# A minibinder for a gammaproteobacterial aldehyde-activating protein

Target, an aldehyde-activating protein from Gammaproteobacteria: MKGQCLCKAVTIETADNQELHACHCNNCRTWGGSAGFTTMVQGIKTDNADNIASFQLVEWGTRNFCKTCGTHLYFHQLGTDNYYLSAGLFDDVKFELKSQIFIDKKACYYELANDTPKLTEAEFIAMVTGQ

Starting binder, 80 residues in three helices: QQQEDEEELTRLEKILEFLIWMAENHGASPALIKALKRLLKRMKKLLKRMKKNGASPEDINMLKAMIKRAEELIEELENQ

Co-folded model of the target and the binder:
Amino acid sequence: MKGQCLCKAVTIETADNQELHACHCNNCRTWGGSAGFTTMVQGIKTDNADNIASFQLVEWGTRNFCKTCGTHLYFHQLGTDNYYLSAGLFDDVKFELKSQIFIDKKACYYELANDTPKLTEAEFIAMVTGQ
Amino acid sequence: QQQEDEEELTRLEKILEFLIWMAENHGASPALIKALKRLLKRMKKLLKRMKKNGASPEDINMLKAMIKRAEELIEELENQ
Repeated sequence: MKGQCLCKAVTIETADNQELHACHCNNCRTWGGSAGFTTMVQGIKTDNADNIASFQLVEWGTRNFCKTCGTHLYFHQLGTDNYYLSAGLFDDVKFELKSQIFIDKKACYYELANDTPKLTEAEFIAMVTGQ
Repeated sequence: QQQEDEEELTRLEKILEFLIWMAENHGASPALIKALKRLLKRMKKLLKRMKKNGASPEDINMLKAMIKRAEELIEELENQ
């Protein structure tokens, strides 16, 4: 699947993944201005790596965006091929929202009409770690 | 025995990668710190078993590095 930033200076190409998760945590809302709608993929290709800026809050990952238009592209978990891509980059992909995570940290000013599982942070951690 | 230990090492590495991602993307929380501490106990138990069973130096060193990384992450998150 192929996606673009708003100004089209950066194109991202990766393997298909139509599954989305919405994250309601403070960091996602501060970074994107809203709940974070992302899909996880392994490996990306870009036509314009030099036009991608990175911000690193902590040592283990970067938040990456277009230098020209500021479009938020992906979170990269450093030391891995794991990339969490913004759904809005991909016009032709029919994403399905599979879950909402960090529902216990959600701001009170919005609701999603989608009927999905809603996980607290503790529930999400327990589910992924098998605890 | 060695095959089971190697599979557990791989599983614990994947869990550590997930918890690091959680810390990076979502910040510190009591649930995250608790999960890291449980992972640390499992890694230390595996390290003792691997040393007793004569695992390769490479696997032992990898697991020691994972333990150090988990300890450093716990300390950093507790200071946030």

The target site comprised a helical patch (E121, A122, F124, I125, V128, T129), a strand surface (R63, F75, Q77, Y84) and loops carrying C25, E59, W60 and F102. All structures and effects on binding described here came from computation, not experiment. Each variant was built on and compared with the template, the best design up to that point.

## Helix 2 and the helical patch

The first variant was A31G + L32H. Binder A31 had rested on target A122, and L32 on target I125. Taken together, the changes were predicted to disfavor binding. No reliable pose emerged; lost nonpolar contact or a helix loosened by glycine may have contributed.

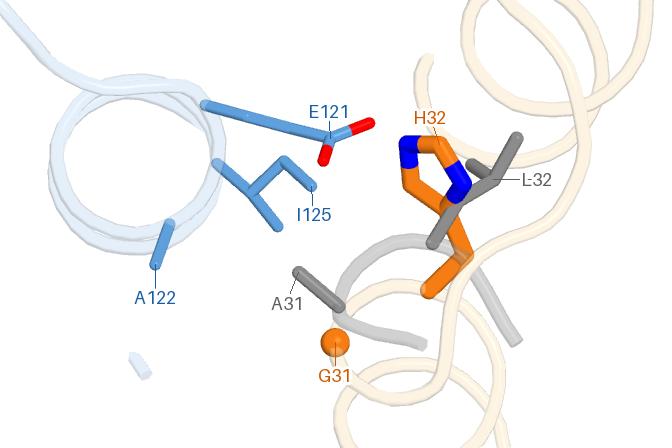
A31G + L32H near target E121, A122 and I125, with old side chains gray, new ones orange and target residues blue. Only one of the repeated predictions is pictured each time, with dashes for its possible hydrogen bonds; the description keeps to bonds found in a majority of the models.

Next, A31L alone enlarged the side chain facing target A122. The resulting binder was predicted to be looser than the template. Its placement was uncertain, but leucine may have been too long for this spot.

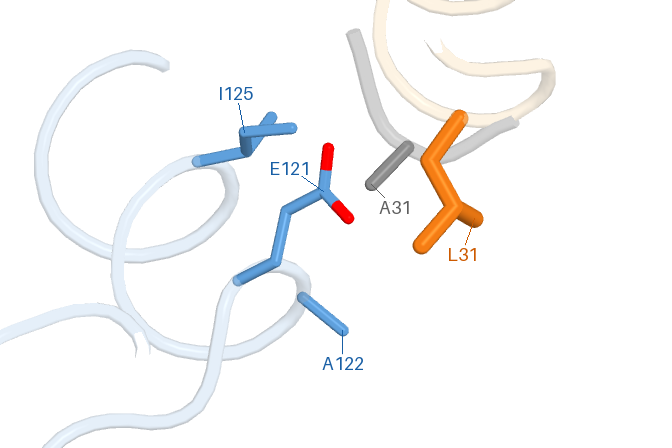
A31L near target E121, A122 and I125.

With A35V, at an alanine that had only grazed target I125, the binder was expected to bind less readily. The complex could not be modelled with confidence, so crowding by the branched side chain remained a guess.

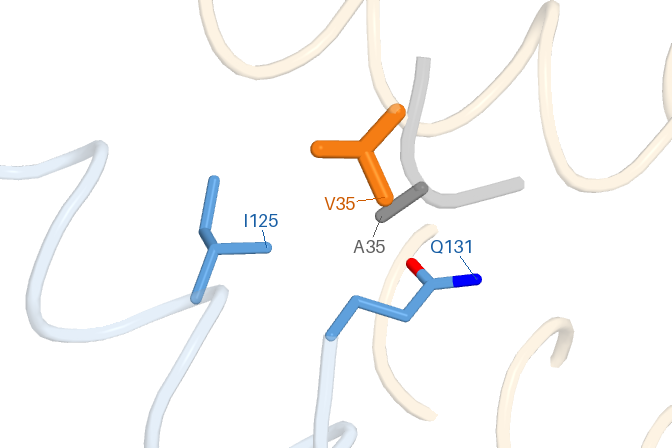
A35V near target I125 and Q131.

## Helices 1 and 3 around target W60

In W21Y + E24R, the binder's tryptophan had lain against target F75, Q77 and Y84. Its glutamate had touched target V58, W60 and F75 and hydrogen-bonded to the W60 backbone. Affinity was estimated to be lower than the template's. Without a dependable pose, a smaller ring and a reversed charge were both possible causes.

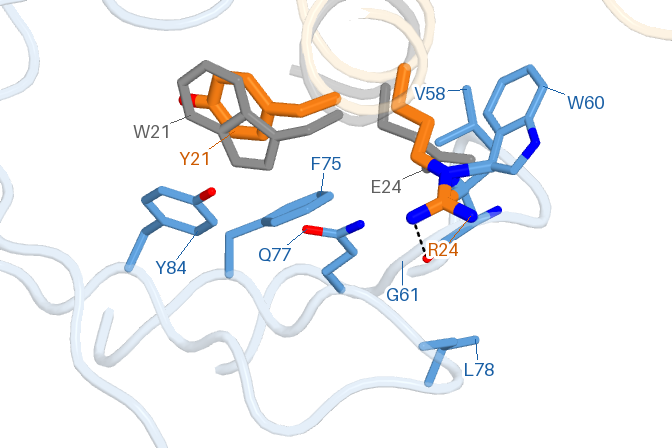
W21Y + E24R near target V58, W60, F75, Q77 and Y84.

L19F replaced a leucine at the fringe of target I125 and T129. On its own, it appeared in the model to disfavor binding. Again no trustworthy pose was found; the ring may have disturbed the binder's own packing.

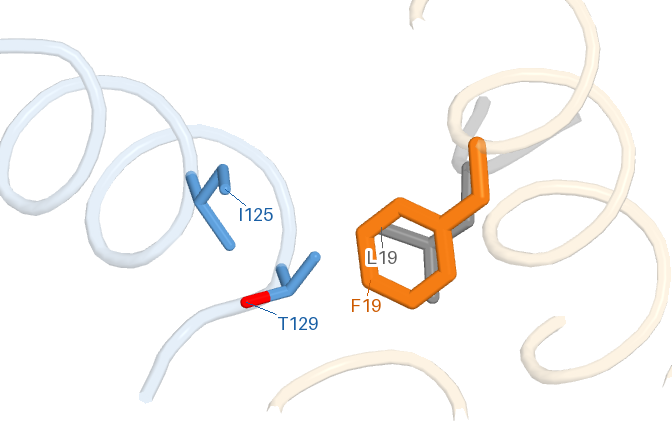
L19F near target I125 and T129.

E24A + E76S removed two binder glutamates, one against target V58, W60 and F75, the other just brushing W60. The result was predicted to be a far tighter binder and became the template. A24 kept W60 and F75 but lost the hydrogen bond, and S76 settled against W60. Binder A23 also reached target W60, E17 reached T80, and W21 reached F124. Smaller, uncharged side chains probably let the helices sit closer and reduced repulsion near target E59, though neither change was tested alone.

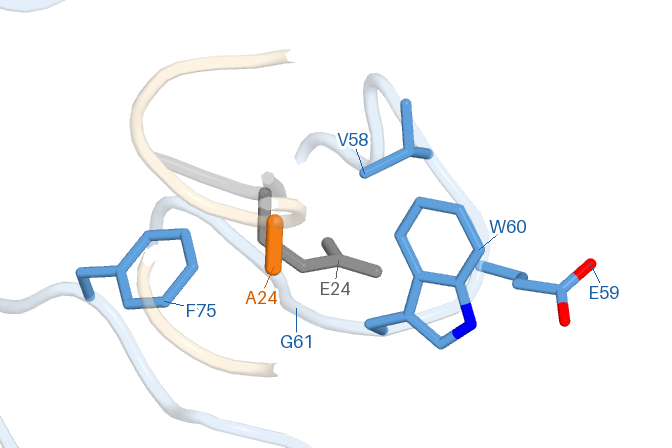
E24A near target V58, E59, W60 and F75.

R69Q altered a binder residue with no lasting target contact. The binder was now predicted to bind more readily, and the change was kept. Q69 made no stable contact either, so the contacts did not explain the gain.

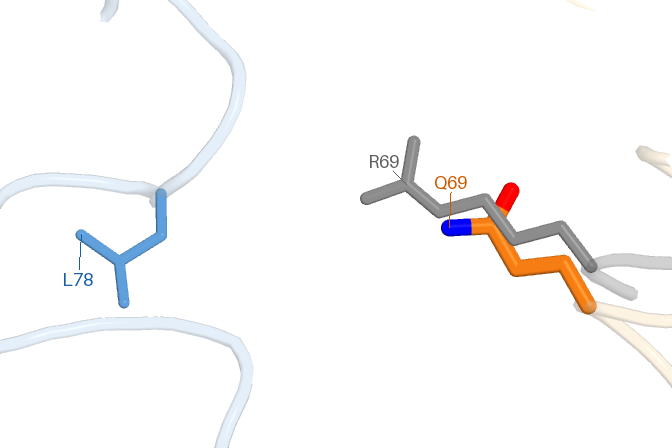
R69Q near target L78.

## The aromatic face of helix 1

F18W + N25L + H26F changed three binder contacts. F18 had covered target F124, I125, V128 and T129. N25 had touched target F75 and hydrogen-bonded to R63 and N27, while H26 had met target C23, C25 and F102. Estimated affinity was far below the template's. The pose shifted: W18 left I125 and T129 and reached target H21 and M40, L25 lost R63, F26 lost both cysteines, and binder E17 changed partners. The combined bulk probably did not fit the original arrangement.

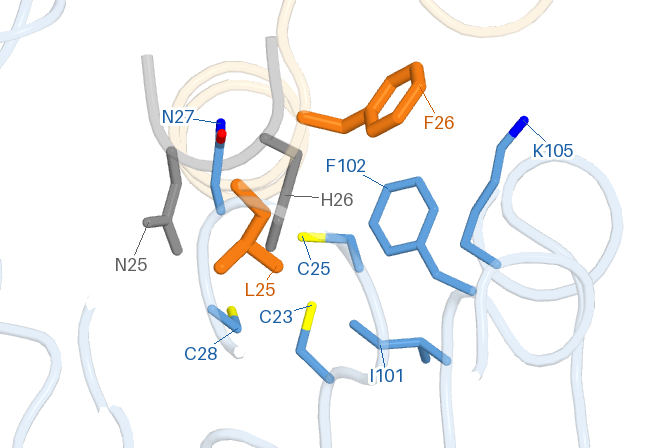
N25L + H26F near target C23, C25, N27, C28, F102 and K105.

F18Y + W21F altered the binder's ring on the helical patch and the one spanning target F75, Y84 and F124. The pair was predicted to disfavor binding strongly. Y18 retained only V128, F21 lost F124, and binder A31 came off target A122. A hydroxyl on a nonpolar patch and a ring with shorter reach were both plausible causes.

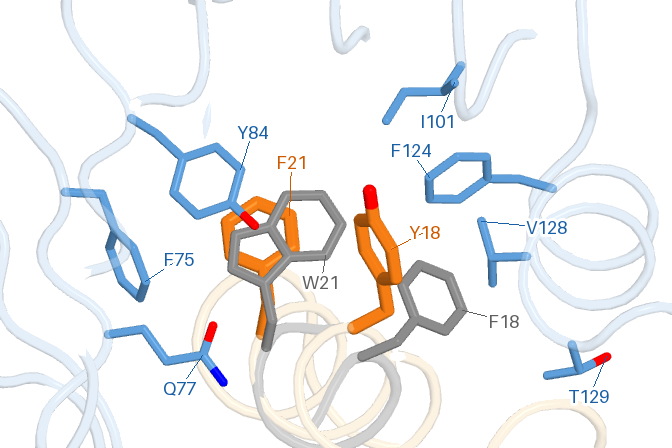
F18Y + W21F near target F75, Y84, F124, V128 and T129.

N25K replaced the binder asparagine that touched target F75 and bonded to R63 and N27. The modelled binder was tighter than the template and succeeded it. K25 gave up one hydrogen bond to R63, kept the backbone-mediated ones, and lay across both F75 and Y84. Binder W21 gained a hydrogen bond to target Y84, and binder R38 one to target Q131. Lysine's slim, flexible chain probably suited these rings while leaving its charge exposed.

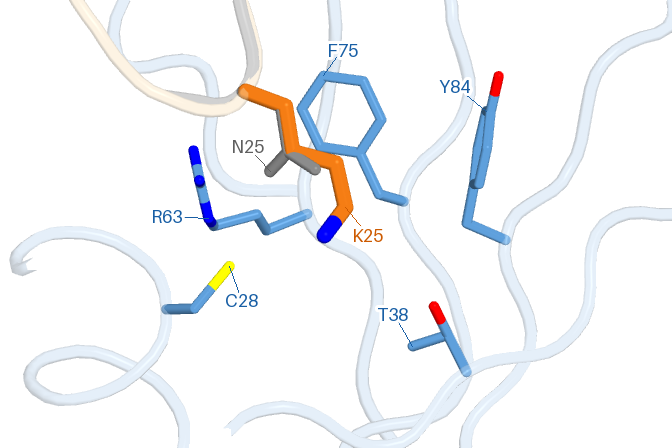
N25K near target R63, F75 and Y84.

## The rim and the strand surface

With Q69M, at a position still clear of the target, the binder was predicted to bind about as before, and the template stayed. M69 found no partner, and binder A23 lost target W60.

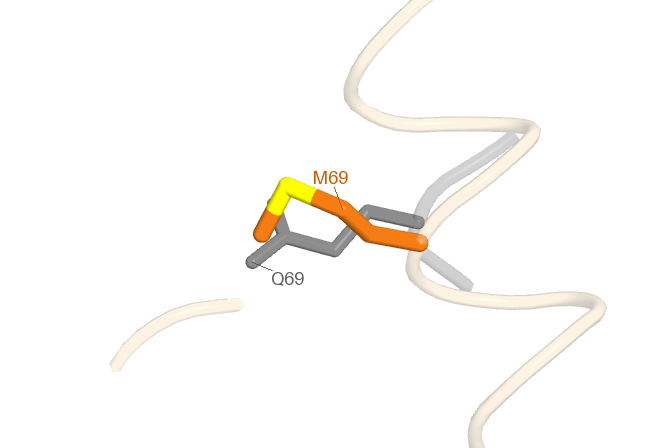
Q69M, with no target residue close enough to be drawn.

In E17N + I20Q + K45R, binder E17 had touched target T80 and hydrogen-bonded to Q77 and N82. I20 had leaned on target W60, and K45 had no regular partner. Estimated affinity was lower than the template's. N17 kept only the backbone bond to Q77, Q20 still met W60, and R45 stayed free. Shorter reach at 17 or added polarity against W60 may have been responsible.

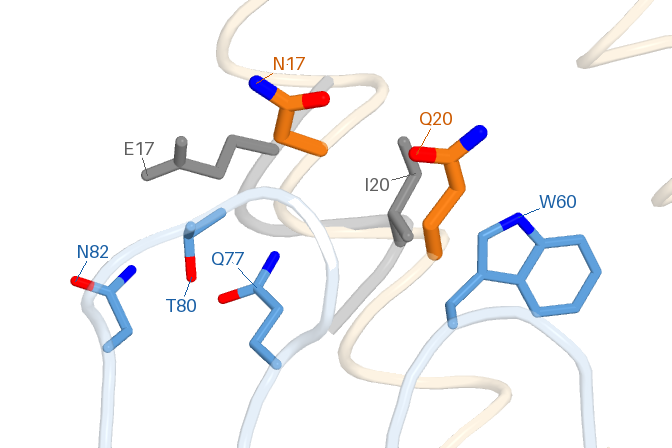
E17N + I20Q near target W60, Q77, T80 and N82.

I20L + L32A changed the isoleucine on target W60 and the leucine now only skimming target E121 and I125. Together they were computed to disfavor binding. Both positions kept their contacts, but binder E17 lost its bond to target N82, and K25 its bond to target N27. The cause was unclear, though altered packing could have nudged helix 1.

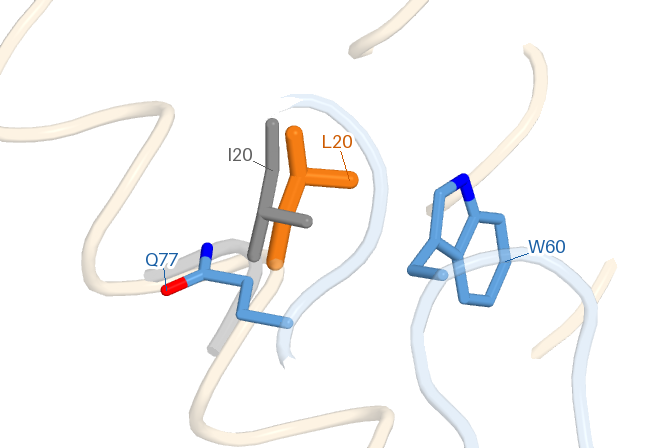
I20L near target W60 and Q77.

E17D + K25W + S76P involved the binder's glutamate at target Q77, T80 and N82, its lysine on F75 and Y84, and its serine at the edge of W60. The predicted result was a looser binder. W25 added target C28 and T38, but D17 lost T80 and N82, and P76 left W60. The shorter acid or a proline within helix 3 may have outweighed the extra packing.

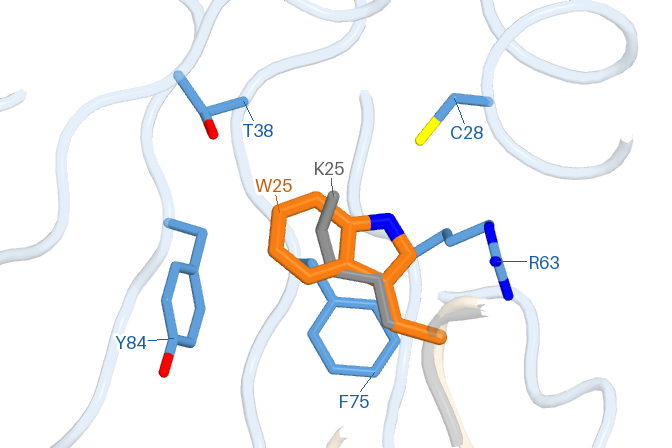
K25W near target C28, T38, R63, F75 and Y84.

## Helix 2 and the flanking charges

A31V + Q69M + E72R combined the alanine on target A122 with two binder residues that had no persistent target contact. The binder was expected to bind more readily, and all three changes were carried forward. V31 stayed on A122, M69 remained free, and R72 formed a salt bridge with target E59. Since Q69M alone had been about neutral, the likelier contributors were the new charge pair and valine, which is more compact than the leucine tried earlier. Their shares could not be separated.

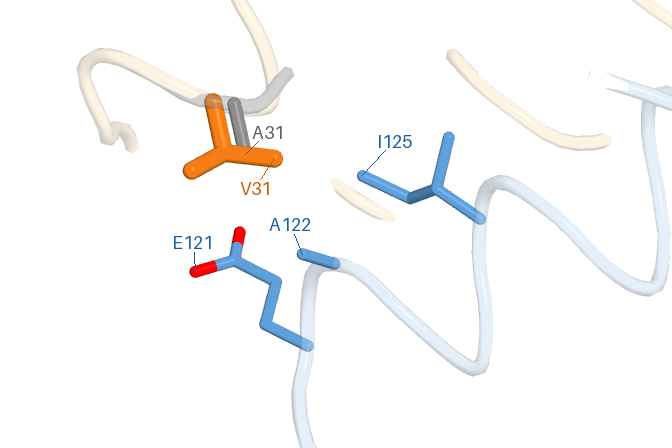
A31V near target E121, A122 and I125.

In R11Y + K25R + L32N, binder R11 had no settled partner, K25 had covered target F75 and Y84, and L32 had skimmed target E121 and I125. Affinity was estimated to be below the template's. Y11 hydrogen-bonded to the target T129 backbone, R25 to target T38, and N32 to target E121, but R25 left Y84. The new bonds may not have repaid the loss of nonpolar packing.

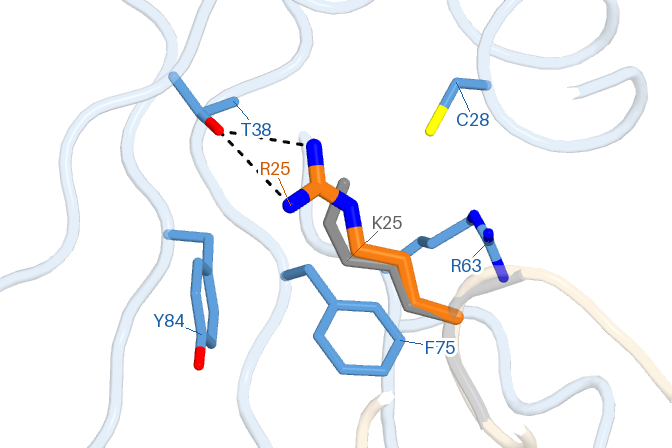
K25R near target C28, T38, R63, F75 and Y84.

L32F enlarged that same leucine beside target E121 and I125. Taken on its own, it was predicted to disfavor binding strongly. F32 pressed on I125, while binder F18 lost both I125 and T129. The new ring probably displaced a more valuable contact.

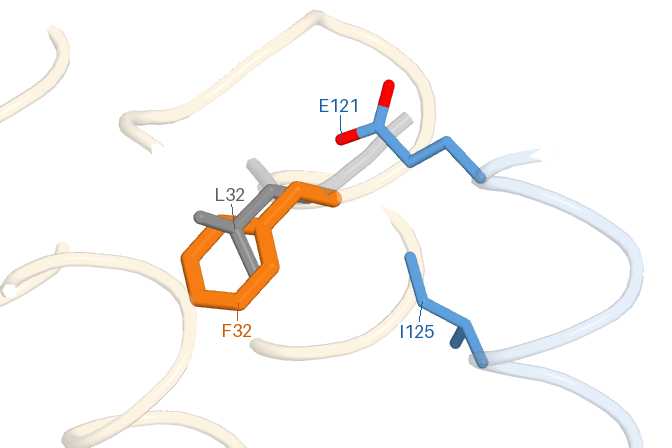
L32F near target E121 and I125.

## What the target wants from a binder

The best design carried E24A + N25K + A31V + R69M + E72R + E76S. It had a confidently modelled interface and was predicted to bind far better than the start.

Its sequence: QQQEDEEELTRLEKILEFLIWMAAKHGASPVLIKALKRLLKRMKKLLKRMKKNGASPEDINMLKAMIKMAERLIESLENQ

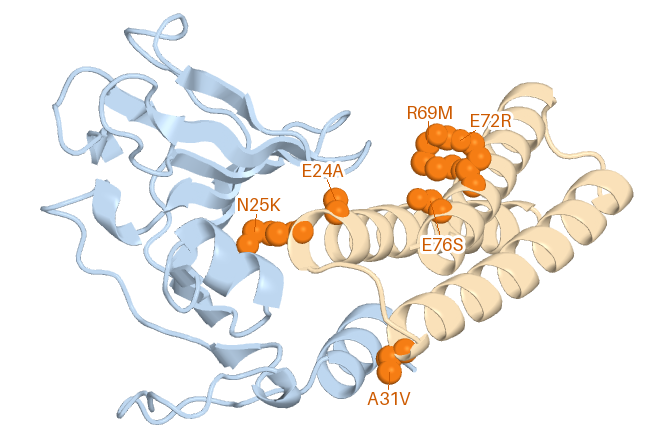
The final complex, with the target pale blue, the binder pale orange and side chains that differ from the start as orange spheres.

The predictions favored a nonpolar face on helix 1. Binder F18 covered the target's helical patch, supported by I15 and M22, while W21 spanned target F75, Y84 and F124. Lysine suited position 25, over target F75 and Y84, and H26 met target C23, C25 and F102. Around target W60, the predictions favored nonpolar I20 and L73 with small, uncharged residues at 24 and 76.

At the edges, the preferred design had a full-length glutamate at 17 near target Q77 and T80, S29 bonded to target E121, and arginine at 72 opposite target E59. It kept a compact side chain at 31 and leucine at 32, where every variant with a replacement fared worse.

The predictions argued against extra bulk at binder positions 19, 32 and 35, and against leucine at 31. They also disfavored swapping the rings at 18 and 21, shortening 17, or keeping both acids beside target W60, although those changes were seen only in combinations. New contacts were a poor guide when established ones were lost in exchange.